# Reading a nanobody's interface with a YlbF family regulator

The target is a YlbF family regulator from a Lachnospiraceae bacterium, and the sequence used here may be just one domain of it. Its binding site is helical, with a hydrophobic patch flanked by charged and polar side chains.

Target sequence: MEQTLDRAVEVLIEQLLLTTEYTTYLKMKEKIEDDEECLNKIRRFRQLSDELQNLTDEQRIREAARIEAECDALCDDPRVLDFMQSEIDFVRLYQGIIGRIITEIDIED

The binder is a 125-residue nanobody, numbered sequentially along its chain rather than by an antibody scheme.

Starting nanobody: DVQLVESGGGLVQPGGSLRLSCAASGRTFVFRLFGWFRQAPGKEREFVVAINIYGGTKDAVSLEGRFTISRDNAKNTVYLQINSLRPEDTAVYYCASVIPLNGGLNTRESDYTYWGQGTLVTVSS

Structure prediction before any mutation:
């Protein structure tokens, strides 16, 4: 990677770390980092989401509603909801930056 | 359980525009991928457009960008903006949702868990 390009990436990362989305994510992460009950619920949510992705079409008809209902129940805990929402908000931010780069460089044409 | 309620359908003239809404219940809205499908009389239900949890979208190429999905996480509502309406857009429009693993975009009917009851859009000929 060119030295100039590497520096531009460093500046971008520094700016991302200063965003409200990132600082909110860190605040929520710190709130739960020693809360094993909440962490177990988040891990369970992620396991269930992964299971949904791996279902065959036939299994989805039989099982998806049950699995999603458990995900819904885990989000009744505001600690889980607040942390996971903050994570999504930050990921949305940098996904938007990646999308802008692809569009403005005009790779697809 | 998630309930999806579509609204905003009705009779419109060709060349017009319409905005459909899909209100979702429950606490998992922000974690859900949403899609819009439609079913014209005598035809199979077909994919229109989807939006993932990060706001990325994918639409059916045949619709030529006339259909735009958006989401408002604060109101638990998904929208479908339909522009340059044509008589062939006459259909019942359905909102659907699923909890995806990642930022994927699902275009198949079988990928979605919950469905609304639909809202009818009629474009006069």
């Amino acid at each position: 990677m060119e030295q100039t390009l590497d520096r531009a990436v460093e500046v971008l990362i520094e700016q991302l770390l200063l965003t409200t989305e990132y600082t909110t994510y860190l605040k929520m992460k710190e709130k739960i980092e020693d809360d094993e009950e909440c962490l177990n619920k988040i891990r369970r949510f992620r396991q269930l989401s992964d299971e949904l992705q791996n279902l065959t079409d036939e299994q989805r008809i039989r099982e998806a509603a049950r699995i999603e209902a458990e995900c819904d129940a885990l989000c009744d805990d505001p600690r889980v909801l607040d942390f996971m929402q903050s994570e999504i908000d930050f990921v949305r931010l940098y996904q938007g930056i990646i999308g802008r780069i692809i569009t403005e460089i005009d790779i697809e044409d | 359980d998630v309930q999806l309620v579509e609204s905003g359908g009705g009779l419109v003239q060709p060349g017009g525009s319409l905005r459909l809404s899909c209100a979702a219940s429950g606490r998992t809205f922000v974690f859900r991928l949403f899609g819009w499908f439609r079913q014209a009389p005598g035809k199979e239900r077909e994919f229109v457009v989807a939006i993932n949890i990060y706001g990325g979208t994918k639409d059916a190429v045949s619709l030529e960008g006339r259909f735009t999905i958006s989401r408002d996480n604060a109101k638990n509502t998904v929208y479908l903006q339909i522009n340059s309406l044509r008589p062939e857009d006459t259909a019942v429009y359905y909102c659907a949702s699923v909890i995806p693993l990642n930022g994927g975009l699902n275009t198949r009917e079988s990928d979605y868990t919950y469905w609304g009851q639909g809202t009818l859009v009629t474009v006069s000929s």

Nothing here has been assayed: all structures and all effects on binding are model predictions. Each mutant is made from the best design so far, called the reference, and compared with it.

## The CDR loops against the target's helices

Once I99F is introduced in CDR3, the predicted interaction with the target persists essentially unaltered. The binder's I99 packs against target E68 and C71, and its backbone hydrogen-bonds to E68. Phenylalanine keeps these contacts and also reaches target F45 and D72, while the binder's Y54 loses its packing on target R92. The wider reach brings no net gain, so isoleucine stays.

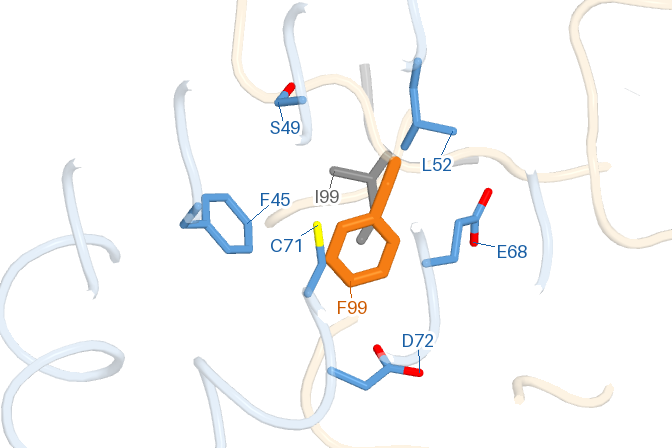
I99F with target F45, S49, L52, E68, C71 and D72; close-ups show the old side chain in gray, the new one in orange and target residues in blue. Each close-up shows one of several predicted models, with close polar atoms joined by dashes; some don't hold up in repeat predictions, and the text doesn't count them.

Y54S, in CDR2, is evaluated for its effect on binding, and the computed call is unfavorable. The tyrosine lies across target I88, V91, R92 and Q95. Serine is probably too small to cover that surface, and the model cannot place the mutant with confidence. Y54 is retained.

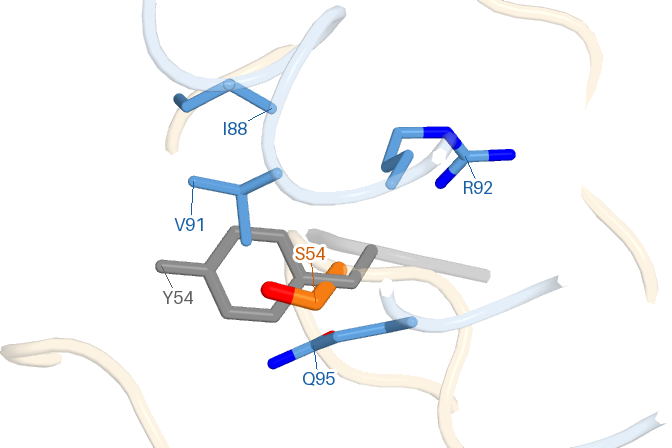
Y54S beside target I88, V91, R92 and Q95.

R32H, in CDR1, is likely a major setback. The arginine forms salt bridges with target E68 and D72, whereas the mutant has no dependable binding pose. Histidine is shorter and mostly uncharged at neutral pH, which plausibly makes it a poor partner for these carboxylates. The change is discarded.

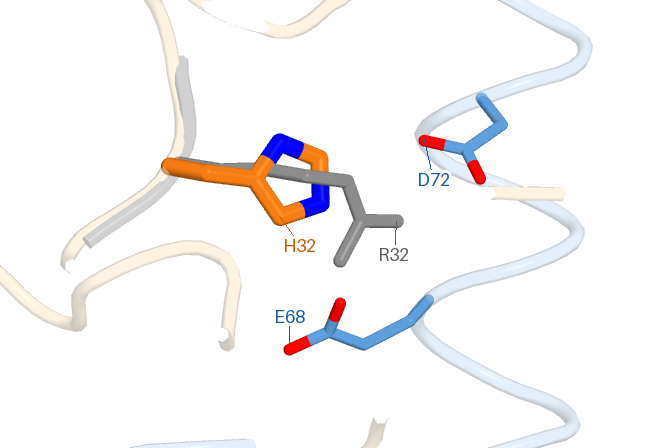
R32H with target E68 and D72.

Once V30K in CDR1 and V98H in CDR3 are introduced together, the predicted interaction strengthens. V30 packs on target Q85 and I88. Lysine gives up I88, keeps Q85 and extends to a salt bridge with target D89, while the binder's F31 also picks up Q85. At binder position 98, valine grazes target R60 and E68, and histidine grazes only E68. The salt bridge is an attractive explanation, but neither change is tested alone. Both enter the reference.

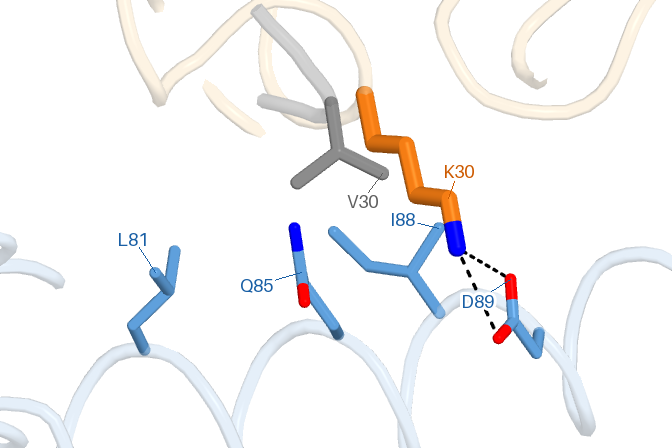
V30K with target L81, Q85, I88 and D89.

The pairing of F31A in CDR1 with N102P in CDR3 receives a strongly unfavorable prediction. The binder's F31 sits in the hydrophobic patch, against target F45, C75, L81, M84, Q85 and I88, and its N102 packs on and hydrogen-bonds to target Q53. No reliable pose emerges for the mutant. Alanine would leave much of the patch uncovered, while proline removes the side-chain amide and constrains the loop. Either could be responsible, and neither is kept.

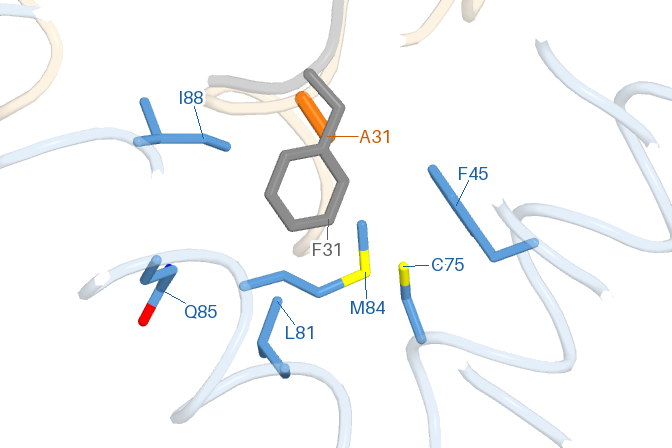
F31A amid target F45, C75, L81, M84, Q85 and I88.

## Around the rim of the site

T113I, in CDR3, is likely a setback. Threonine packs against target A64, A65 and E68 and hydrogen-bonds to E68. Isoleucine preserves the packing but has no hydroxyl for the hydrogen bond. That suggests the polar contact is worth more than added hydrophobic bulk beside this glutamate, and T113 stays.

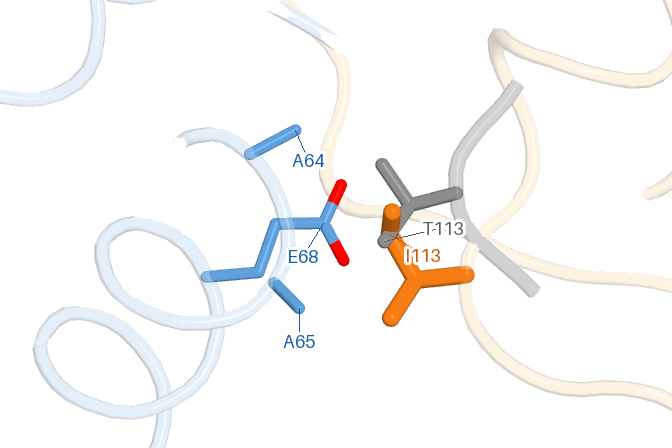
T113I next to target A64, A65 and E68.

With G55P in CDR2, the modelled interaction is much as before. Glycine only brushes target R92, and proline packs against it. This added nonpolar contact seems to be worth little, so the reference keeps its glycine.

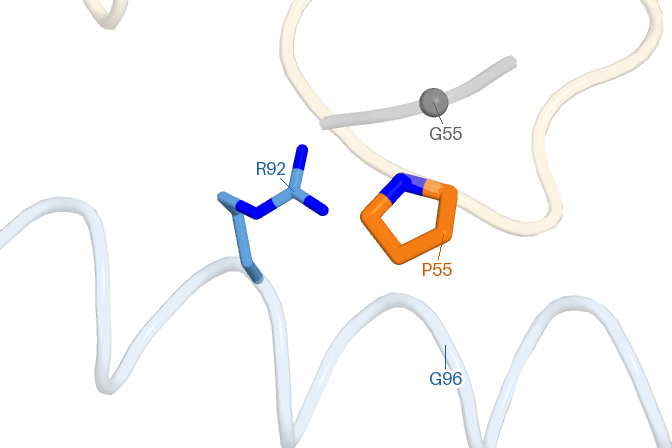
G55P near target R92 and G96.

For R108N, in CDR3, the computed call is neutral. The arginine forms a salt bridge with target D57 but also lies near the positive charge of target R60. Asparagine makes no lasting contact with the target. Losing an attraction and a repulsion together may roughly cancel out, and the change is not adopted.

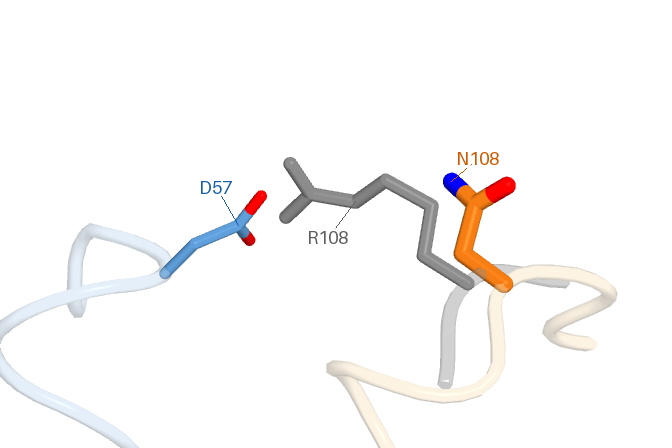
R108N with target D57.

## The central patch and the surface around target R92

I99W is likely a step backward. In the current reference, the binder's I99 packs on target L52, E68 and C71 and retains its backbone hydrogen bond to E68. With tryptophan, the model finds no convincing pose. Since phenylalanine is tolerated here, the larger indole ring may simply exceed the available room. I99 remains.

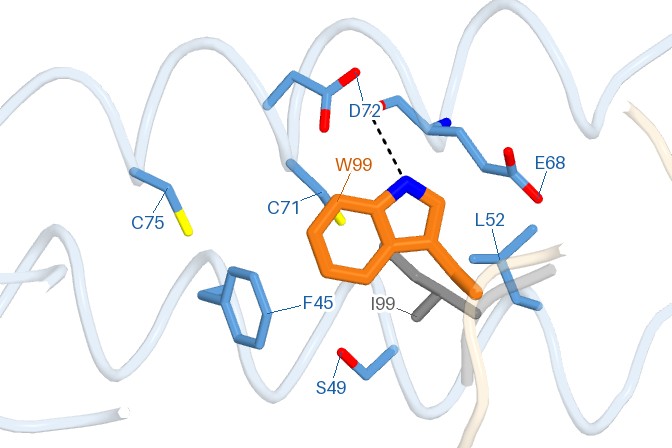
I99W among target F45, S49, L52, E68, C71, D72 and C75.

Once Y54N is introduced, the predicted interaction weakens. The tyrosine's packing on target V91, R92 and Q95 gives way to a hydrogen bond from asparagine to Q95. As with serine, a small polar group appears unable to replace the broad face of the ring, and the mutant is set aside.

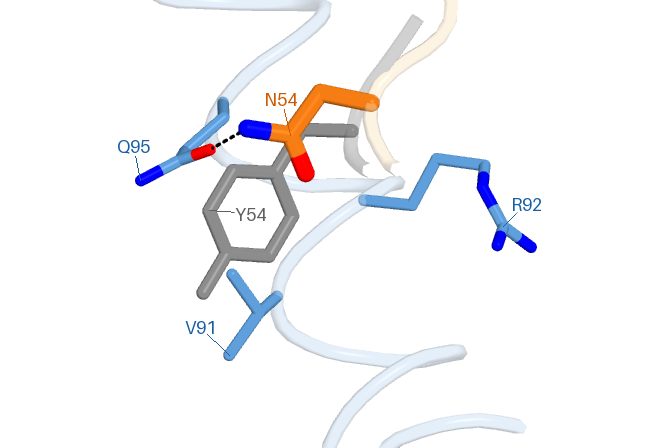
Y54N with target V91, R92 and Q95.

G55D is evaluated next, and the computed call is favorable. Where glycine hardly meets target R92, aspartate forms a salt bridge with it. Proline reaches the same arginine without benefit, so the gain probably comes from complementary charge rather than from contact alone. D55 joins the reference.

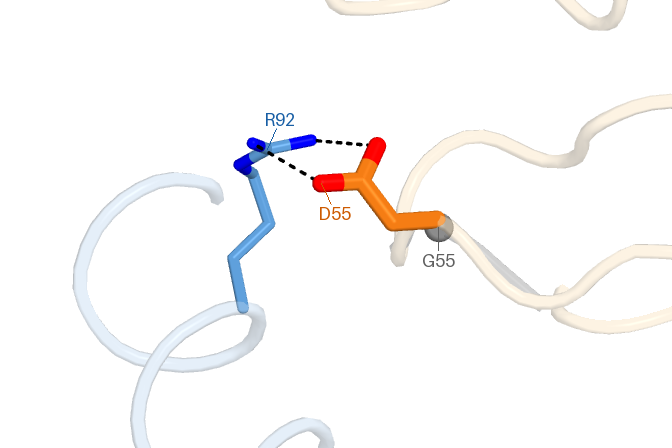
G55D facing target R92.

## CDR3 and the charged contacts of CDR1 and CDR2

G104V, in CDR3, is likely a wash. Neither glycine nor valine holds a consistent contact with the target, although the binder's I99 loses its packing on target L52 in the mutant. The added side chain seems to have nothing to engage, and G104 is retained.

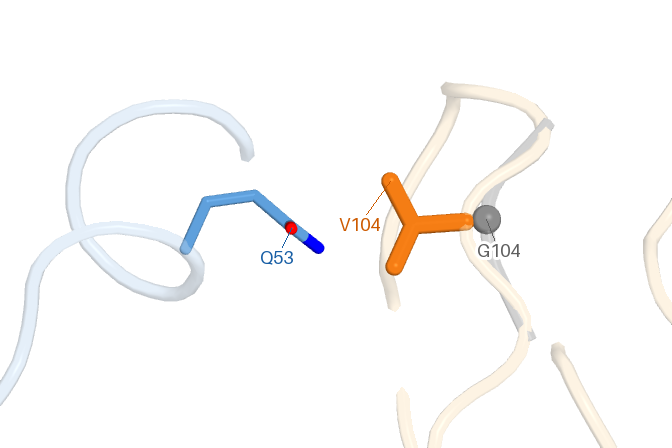
G104V near target Q53.

Once R32N is introduced, the predicted interaction weakens sharply. The arginine's salt bridges to target E68 and D72 are no longer possible, and the mutant cannot be positioned reliably. Asparagine can donate hydrogen bonds but, like histidine, lacks arginine's reach and steady positive charge. Both results suggest that this acidic spot needs those properties, and R32 stays.

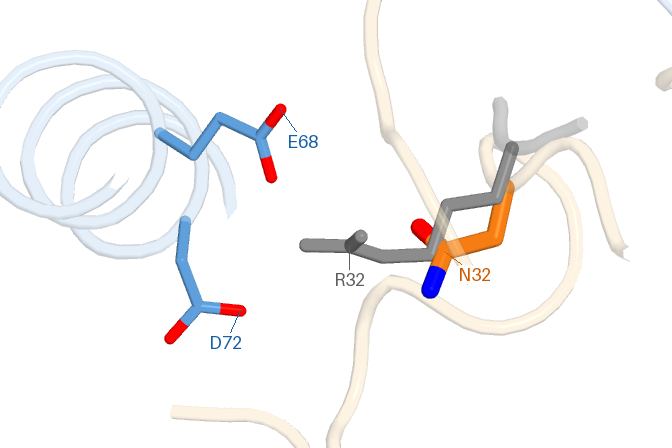
R32N beside target E68 and D72.

For Y54L combined with D55K, the computed call is strongly unfavorable. In the reference, the binder's Y54 covers target V91, R92 and Q95 while its D55 pairs with R92. The mutant yields no trustworthy pose. Leucine removes the aromatic ring, and lysine puts a positive charge where it could repel the target's arginine. Their effects cannot be separated, and both changes are dropped.

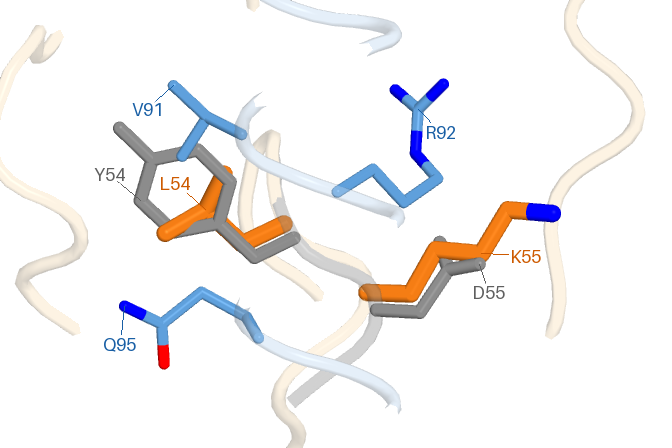
Y54L and D55K with target V91, R92 and Q95.

## CDR1, CDR3 and the hydrophobic patch between them

F31L is likely to make little difference. Leucine keeps the phenylalanine's contacts with target F45, M84 and I88 but loses C75, L81 and Q85. Elsewhere, the binder's I53 and Y54 gain packing on target I88, its D55 packs on target R92, and its D111 is no longer close to the like-charged target D57. These adjustments may offset the smaller side chain. An aromatic ring therefore seems dispensable here, though the reference keeps F31.

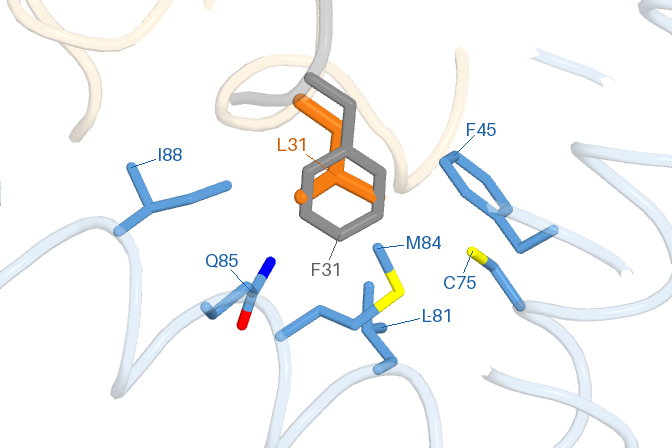
F31L with target F45, C75, L81, M84, Q85 and I88.

With L33S in CDR1, the modelled interaction strengthens. Neither leucine nor serine makes steady contact with the target, and the only shift at the interface is that the binder's I99 stops packing on target L52. The contacts do not explain the gain, though an effect on loop shape is conceivable. S33 is carried forward.

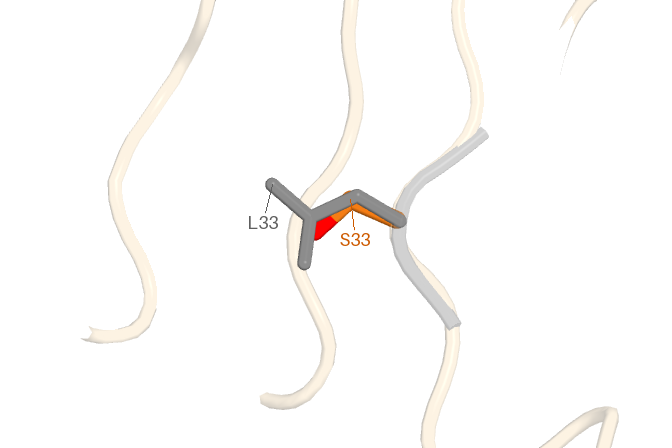
L33S, with no target residue close enough to be drawn.

P100T, in CDR3, receives a favorable prediction. In the current reference the proline has no persistent target contact, and threonine only skims target S49 and Q53. Its neighbors change more: the binder's I99 regains target L52, while its L101 gains a backbone hydrogen bond to target S49 and packs on M84. Removing proline's backbone constraint may let the loop settle more closely. T100 becomes part of the reference.

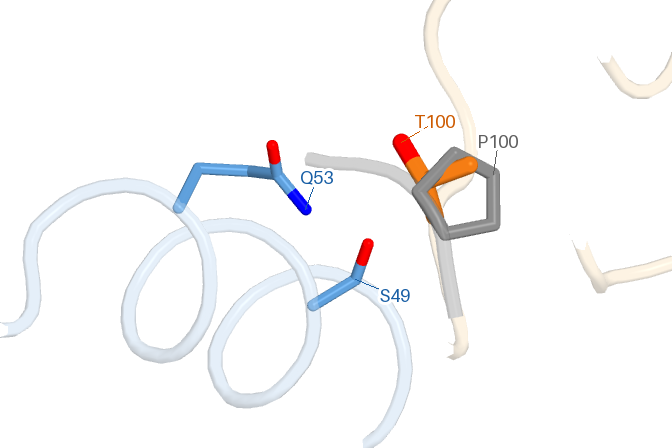
P100T alongside target S49 and Q53.

N102S is likely a wash. The binder's N102 now makes only marginal contact with target Q53, and serine hydrogen-bonds to it. Such a bond may gain little over bonding to water, and the reference is unchanged.

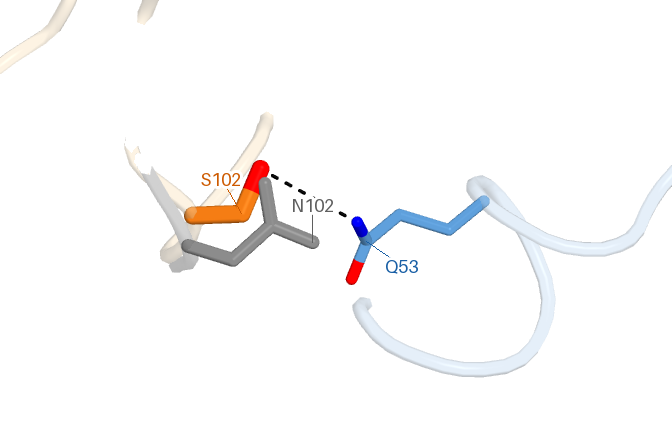
N102S with target Q53.

## The interface as a whole

The best design carries V30K, L33S, G55D, V98H and P100T. It is predicted to bind far better than the starting nanobody, and its interface is modelled with confidence.

Final nanobody: DVQLVESGGGLVQPGGSLRLSCAASGRTFKFRSFGWFRQAPGKEREFVVAINIYDGTKDAVSLEGRFTISRDNAKNTVYLQINSLRPEDTAVYYCASHITLNGGLNTRESDYTYWGQGTLVTVSS

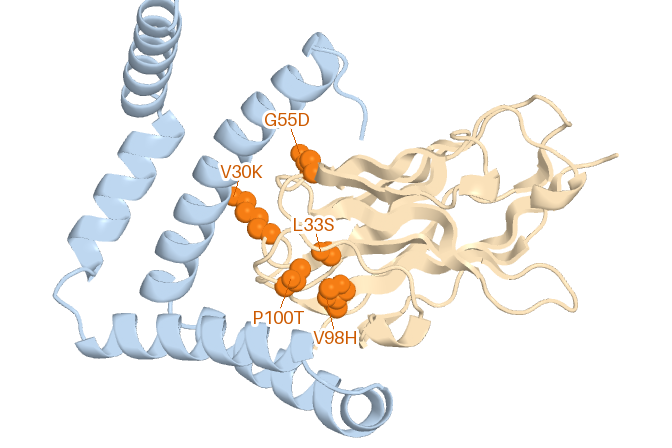
The whole final complex, with the target in pale blue, the binder in pale orange and the side chains that differ from the start as orange spheres.

The predictions favor hydrophobic side chains over the target patch around F45, M84 and I88. Binder position 31 accepts phenylalanine or leucine, position 99 accepts isoleucine or phenylalanine, and L101 adds packing on target F45 and M84. Nearby, the surface formed by target V91, R92 and Q95 is best served, among the residues tried, by tyrosine at binder position 54.

Around this core, the predictions favor matching the target's polar groups. Binder R32 against target E68 and D72 appears especially important, supported by the hydrogen bond from binder T113 to E68. Aspartate at binder position 55 suits target R92, and lysine at position 30 pairs with target D89, although its benefit is seen only together with V98H. Serine at binder position 33 and threonine at 100 are also favored, despite little or no direct contact.

The predictions argue against shorter, uncharged replacements for the binder's R32, small polar residues at 54, tryptophan at 99 and loss of the hydroxyl at 113. They also disfavor the combinations F31A with N102P and Y54L with D55K. Extra contact alone earns little here: the computed preference is for side chains that fit the available space and complement the target's local chemistry.